How does a binder hold an exposed strand edge while covering a greasy patch bordered by acidic side chains? The strand offers backbone hydrogen bonds, the patch offers carbon to bury, and the acids are costly to strip of water. That is the problem posed by our target, a DUF1795 domain-containing protein from Oscillospiraceae.

Here is the target: MIGGNYMLQFAGGRFSAHGVSFTMPDGFYLHDEMFHPFALCCLSPNQRVYITVEIAPDGREVLSGLQALFEENPSLHPASVVRPITVNATRGYDVLYDCNNISYYQARLRFAGGQIVTCIAQCEQQSGMDLRENTAVQALLHTIRAE

We begin with this 92-residue minibinder: MSRERLFRRILRKLLGLPGVRVKSFQIEYTDDKVIVELVLVPIDDPDGRPVVVIKYYERDDDDDDDVDLDEVVQEGYKFFGRALRADRRRAR

This is the structural model for those sequences.
Amino acid sequence: MIGGNYMLQFAGGRFSAHGVSFTMPDGFYLHDEMFHPFALCCLSPNQRVYITVEIAPDGREVLSGLQALFEENPSLHPASVVRPITVNATRGYDVLYDCNNISYYQARLRFAGGQIVTCIAQCEQQSGMDLRENTAVQALLHTIRAE
Amino acid sequence: MSRERLFRRILRKLLGLPGVRVKSFQIEYTDDKVIVELVLVPIDDPDGRPVVVIKYYERDDDDDDDVDLDEVVQEGYKFFGRALRADRRRAR
Repeated sequence: MIGGNYMLQFAGGRFSAHGVSFTMPDGFYLHDEMFHPFALCCLSPNQRVYITVEIAPDGREVLSGLQALFEENPSLHPASVVRPITVNATRGYDVLYDCNNISYYQARLRFAGGQIVTCIAQCEQQSGMDLRENTAVQALLHTIRAE
Repeated sequence: MSRERLFRRILRKLLGLPGVRVKSFQIEYTDDKVIVELVLVPIDDPDGRPVVVIKYYERDDDDDDDVDLDEVVQEGYKFFGRALRADRRRAR
């Protein structure tokens, strides 16, 4: 048989794919109408934050992908520089940006096995929320690990 | 529909079921089979007897015929329903 098995799993409170797993933050639940497999929404309409996680089994350079985002999508307005980050010894990049009255935070982490995890959080811009400092977003990021 | 989106939609339905907790749910795609495993436990008795559902689907043809995994959810739900009724009878 060429190629290995492909498995999607939820067990022990963790979502996993491609040998990488993460945990849903407290107060969040699965959203059934978004594009990404792990779309989460908080419980309160007044504190509504959406978080999506994508786990790609084989990825490209994360920095060039984030910088290209703005070149390819002029409607996205950077609200920070693309900066290097480290989460539990895993390196990546993050950025804050806005589009159409929505604030976004995106982090991309590259794992030793070649997996790229992309985490995108969004909320209404008028909320004034700092998504990079959001406790649930940071909690989710710190649960991402290779299995 | 992507495999990941379908997995999420099925799991959301499972997580919404009253009286149980999803201990595990997985979908595995091999060269010739789709294997679905679901393990449910009573929400009020975490040490209670688990309900295990395992379903196998053939992948004789790798064409992009949409495998309707909603049938998988419906079969799991049917087994889940029987297990819930049995639990309530014993808990009486």

All the structures and effects we discuss are computed, and none is confirmed by experiment.

The binder's first strand pairs with target Tyr6, Leu8 and Phe10. Its first helix covers target Phe10, Phe15 and Leu30 and reaches the loop carrying target Asp32 and Glu33. Each candidate modifies the incumbent, our best design so far. Residues belong to the binder unless I assign them to the target.

## Candidate 1

Ser24→Asp is predicted to bind far worse than the starting design. The strand's serine rests against target Ala11, and with aspartate no reliable binding position emerges. A charge may be unwelcome beside that methyl group, and aspartate is also a poor strand former.

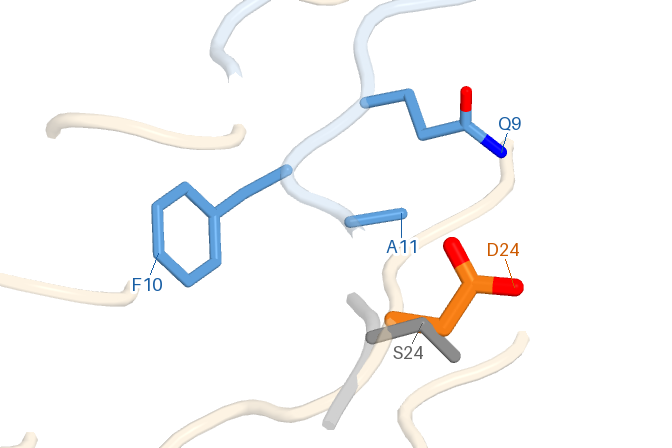
Ser24→Asp overlaid on the earlier pose, with the old side chain gray, the new one orange, and target Gln9, Phe10 and Ala11 blue. The close-ups each come from a single predicted structure, whose polar contacts are dashed; the discussion ignores those that don't recur across predictions.

## Candidate 2

With Ser24→Arg/Gln26→Phe, predicted binding is much worse, and the binder's placement is uncertain. Arginine adds bulk and charge beside target Ala11. Gln26 lies against target Met7 and hydrogen-bonds to target Gln9, a bond phenylalanine cannot make. Either replacement could be responsible.

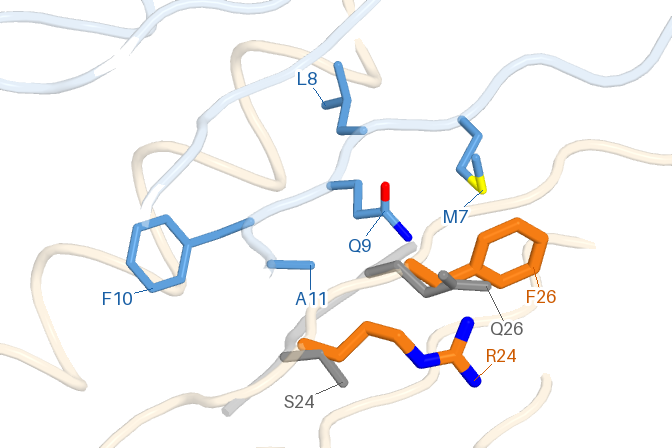
Ser24→Arg/Gln26→Phe overlaid on the earlier pose, along target Met7 through Ala11.

## Candidate 3

Glu4→His, in the first helix, is predicted to bind about as well as the incumbent. Histidine preserves the hydrogen bond to target Tyr6 and the contact with target Pro37, and adds target Leu8. Elsewhere, Phe7 reaches target Phe15, while Lys23 loses its backbone bond to target Gly12. These changes may cancel, and glutamate stays.

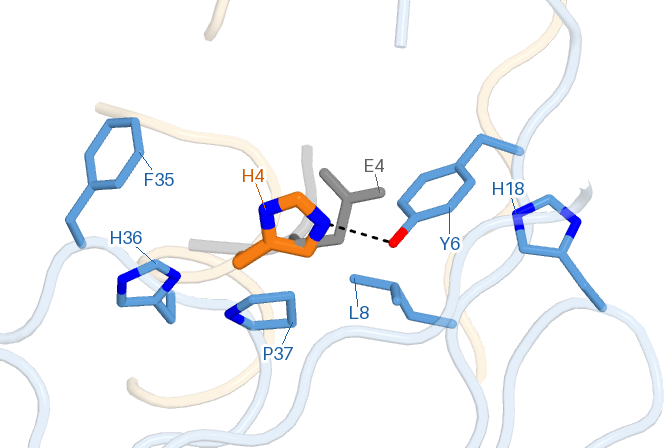
Glu4→His among target Tyr6, Leu8, His18 and Pro37.

## Candidate 4

Next comes Leu11→Ile/Gln26→Asn, predicted to bind far worse, with no dependable arrangement. The helix's Leu11 nestles among target Phe10, Phe15 and Leu30, where isoleucine's earlier branch may fit poorly. Asparagine, shorter than glutamine, may not reach target Gln9. We cannot separate the two effects.

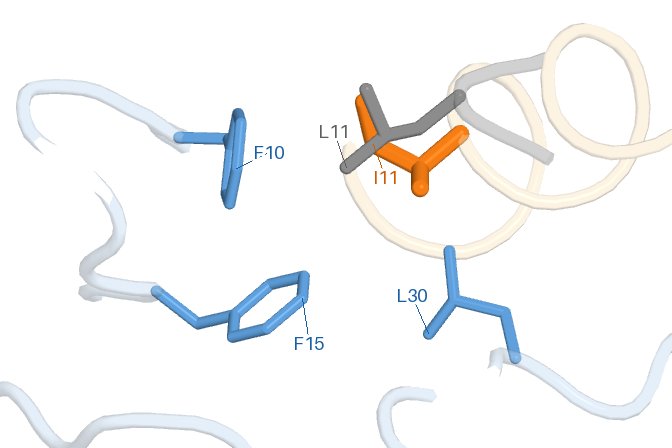
Leu11→Ile overlaid on the earlier pose, facing target Phe10, Phe15 and Leu30.

## Candidate 5

The pair Arg8→Lys/Leu11→Phe is predicted to bind worse. Arg8 touches target Leu30 and hydrogen-bonds to the backbone of target His31, Met34 and His36. Lysine may not span those partners, and phenylalanine could crowd the hydrophobic patch, but the new complex is too uncertain to tell.

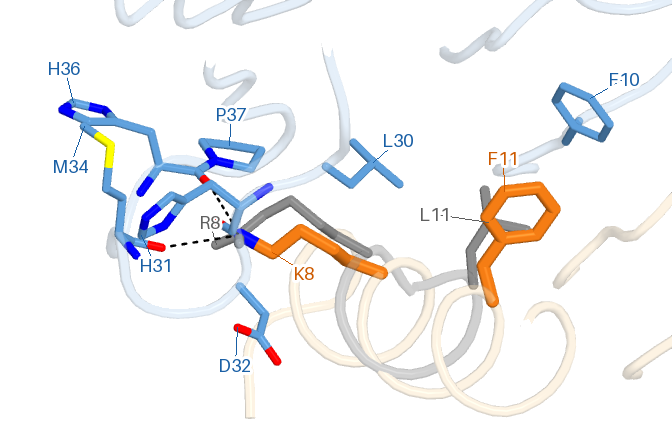
Arg8→Lys/Leu11→Phe near target Phe10, Leu30, His31, Met34 and His36.

## Candidate 6

For Arg3→Lys/Val22→Ala, the prediction is far worse binding, with no clear docking position. Arg3, early in the helix, leans on target Tyr6, while the strand's Val22 touches target Phe10. Lysine lacks arginine's flat tip and alanine offers less carbon, so either might cover its aromatic partner less well.

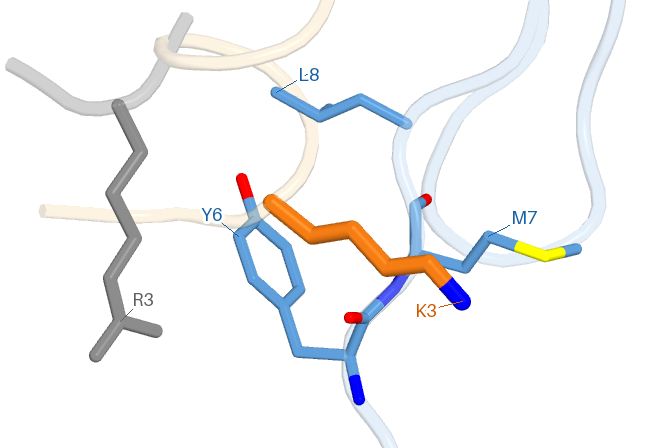
Arg3→Lys overlaid on the earlier pose, beside target Tyr6, Met7 and Leu8.

## Candidate 7

Reverse a helix charge with Arg12→Asp, and the design is predicted to bind much worse, without a trustworthy placement. Arginine forms a salt bridge with target Asp32. Aspartate would instead bring negative charge to an acidic loop, so repulsion is a plausible cause.

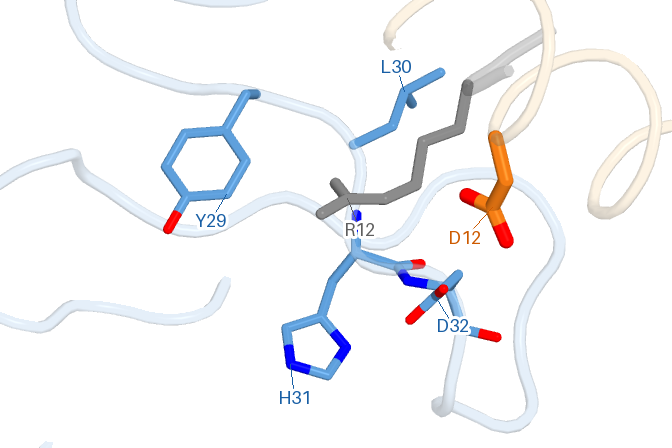
Arg12→Asp overlaid on the earlier pose, near target Leu30, His31 and Asp32.

## Candidate 8

Arg8→Met, in the same helix, is predicted to bind far better and becomes the incumbent. Methionine gives up arginine's hydrogen bonds to the target loop, keeps target Leu30, and adds target Phe15 and Leu40. A flexible, uncharged chain probably suits this greasy spot better than arginine or lysine, whose charges are expensive to bury.

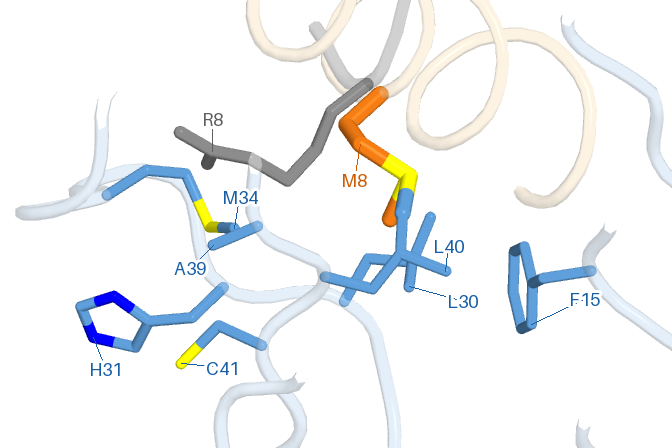
Arg8→Met among target Phe15, Leu30, His31, Met34 and Leu40.

## Candidate 9

Gln26→Glu/Thr30→Ser is predicted to bind much worse than that new incumbent, and its position is unresolved. Glutamate puts a charge beside target Met7 and cannot donate a hydrogen bond to target Gln9. Serine removes a methyl from the loop residue touching target Asn5. Either could matter.

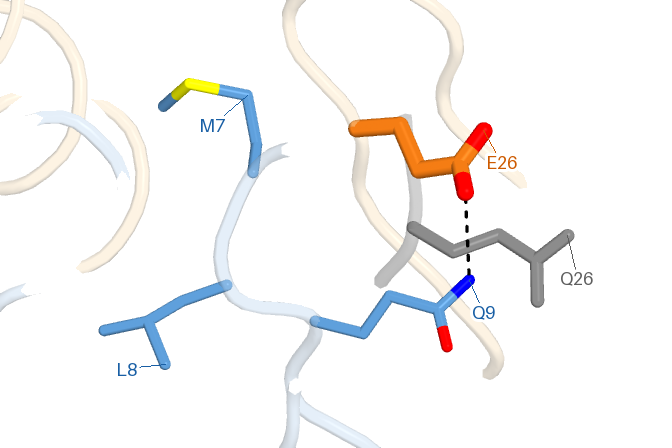
Gln26→Glu beside target Met7, Leu8 and Gln9.

## Candidate 10

With Ser24→Leu, predicted binding is essentially unchanged. Leucine touches target Gln9 instead of target Ala11, and Arg12 loses its salt bridge to target Asp32. This strand position apparently has room for some uncharged bulk without profiting from it. Serine stays.

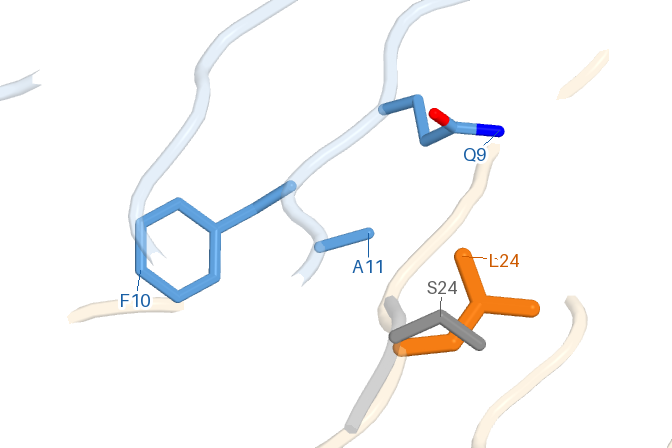
Ser24→Leu alongside target Gln9, Phe10 and Ala11.

## Candidate 11

Leu15→Ser, late in the first helix, is predicted to bind better, and we carry it forward. Leucine covers target Phe10 and Leu30, whereas serine only grazes the latter. Met8 also loses target Leu30, and Arg12 its bridge to target Asp32.

In exchange, Arg5 hydrogen-bonds to the backbone of target Phe35 and touches target Pro37, while Arg9 forms a salt bridge with target Glu33. The smaller residue may let the helix settle more favorably against the acidic loop.

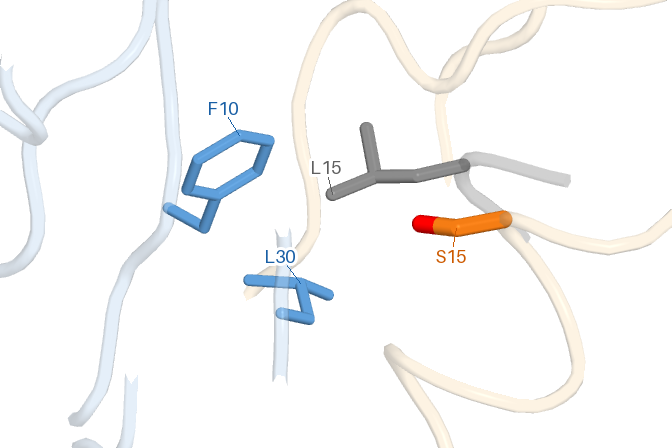
Leu15→Ser near target Phe10 and Leu30.

## Candidate 12

Now Glu4→Ile is predicted to bind far worse. In this incumbent, glutamate hydrogen-bonds to target Tyr6 and His18 and touches target Leu8, Pro37 and Phe38. Isoleucine retains only target Leu8. Although Arg3, Phe7 and Met8 gain contacts, Arg5 loses its bonds to target Glu33, Met34 and Phe35. Since histidine is tolerated earlier, hydrogen bonding seems important here.

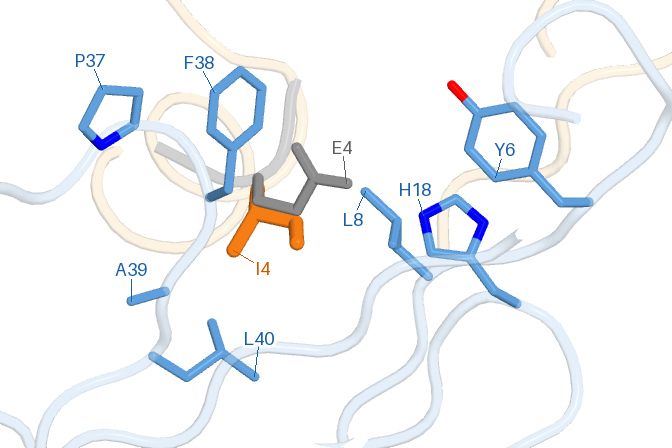
Glu4→Ile among target Tyr6, Leu8, His18, Pro37 and Phe38.

## Candidate 13

The pair Phe25→Leu/Arg89→Ala is predicted to bind better, and both replacements join the incumbent. Leucine keeps the strand's backbone bond to target Phe10, while position 89, in the second helix, has no lasting target contact before or after.

Asp31 gains a backbone hydrogen bond to target Asn5 as Glu28 and Thr30 release that residue, and Arg59 bonds to the backbone of target Gly4. The benefit may be indirect, and we cannot credit either replacement alone.

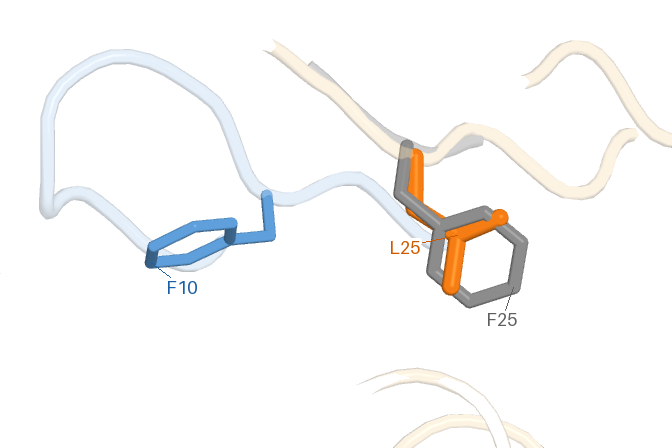
Phe25→Leu beside target Phe10.

## Candidate 14

For Ser24→Trp/Asp61→Gln, predicted binding is much worse. The binder shifts, and position 24 trades target Ala11 for target Gly3 and Gly4. Loop position 61 loses its faint contact with target Ile2 and Gly3, and Arg5 lets go of target Glu33 and Phe35. The large ring may drive this rearrangement, though it is not tested alone.

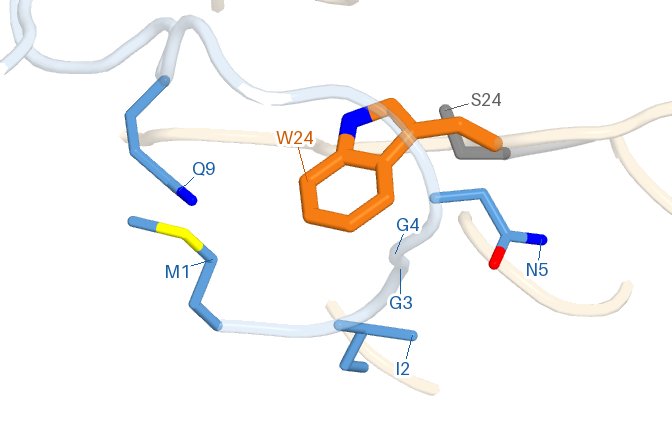
Ser24→Trp with the old binder overlaid on the new pose, near target Gly3, Gly4 and Gln9.

## Candidate 15

Val22→Met is predicted to bind far worse. By now valine only brushes target Phe10, and methionine makes fuller contact. Yet the binder moves, and Arg5 again loses target Glu33 and Phe35. A local gain on the strand seems to cost the helix its hold on the loop.

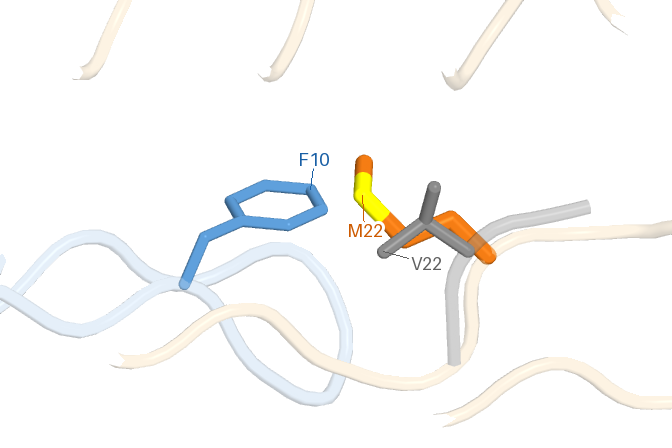
Val22→Met next to target Phe10.

## Candidate 16

With Phe7→Leu/Gln26→Ser, the design is predicted to bind much worse, and no convincing complex emerges. Phe7 spans target Leu8, Gln9, Phe10 and Phe15, a surface leucine may underfill. Serine may likewise fall short of target Met7 and Gln9. Both could contribute.

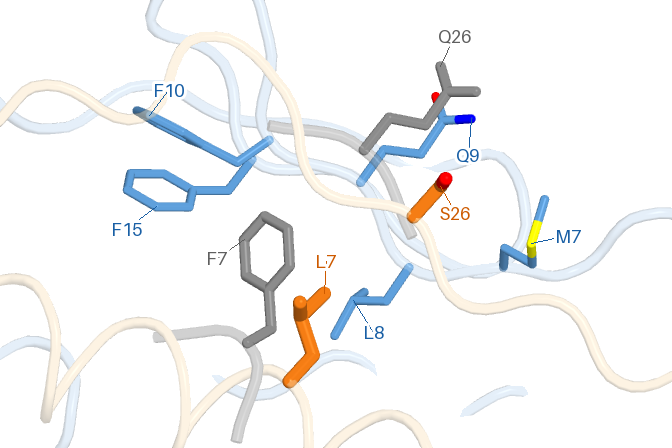
Phe7→Leu/Gln26→Ser near target Met7 through Phe10 and target Phe15.

## Candidate 17

Asp31→Gly, in the loop after the first strand, is predicted to bind far worse, leaving the placement in doubt. Aspartate holds target Asn5 through both backbone and side-chain hydrogen bonds. Glycine removes the side chain and may loosen the loop.

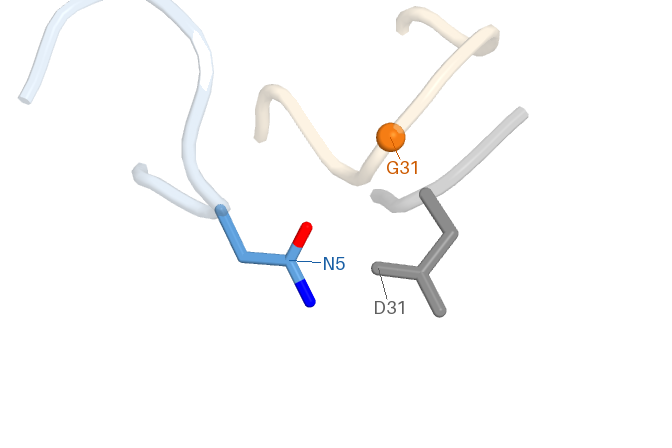
Asp31→Gly overlaid on the earlier pose, beside target Asn5.

## Candidate 18

Back in the first helix, Arg9→His is predicted to bind much worse, with no secure binding position. Arginine forms a salt bridge with target Glu33. Histidine, shorter and mostly neutral, probably cannot sustain it.

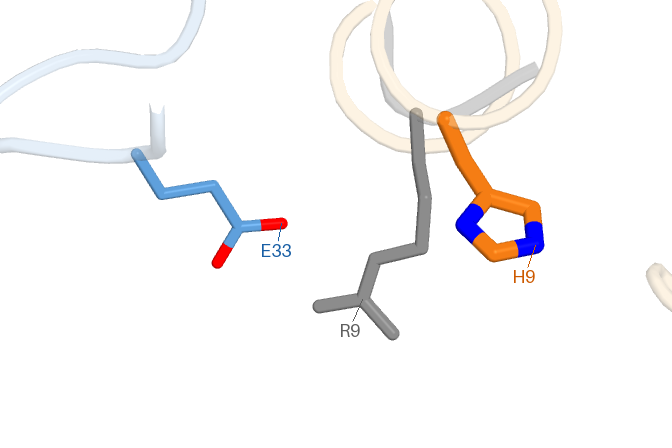
Arg9→His overlaid on the earlier pose, facing target Glu33.

## What this target wants

The best design is candidate 13, which carries Arg8→Met/Leu15→Ser/Phe25→Leu/Arg89→Ala and is predicted to bind far better than the start, in a confidently modelled complex.

Here is its sequence: MSRERLFMRILRKLSGLPGVRVKSLQIEYTDDKVIVELVLVPIDDPDGRPVVVIKYYERDDDDDDDVDLDEVVQEGYKFFGRALRADRARAR

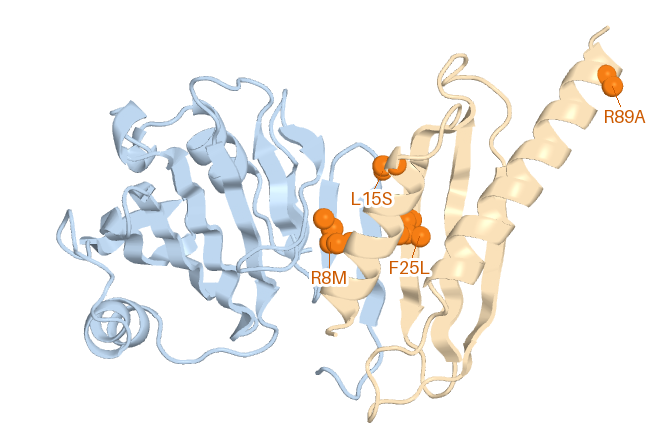
The whole final complex, with the target pale blue, the binder pale orange, and side chains that differ from the start as orange spheres.

Along the strand edge, the predictions favor backbone pairing from binder positions 25, 27 and 29, supported by Gln26 at target Gln9 and Asp31 at target Asn5. Over the greasy patch, they favor aromatic Phe7, flexible and nonpolar Met8, and Leu11. Our evidence for Phe7, Leu11 and Gln26 is less direct, since they change only in paired replacements.

Toward the acidic loop, the predictions favor long, positive side chains, with arginines at 5, 9 and 12 all reaching target Glu33. They also favor a hydrogen-bonding residue at 4 and a small one at 15.

They argue against aspartate at 12 or 24, glycine at 31, and added bulk that displaces the binder, as methionine at 22 appears to do. So when a replacement gains a contact, check what the rest of the interface gives up.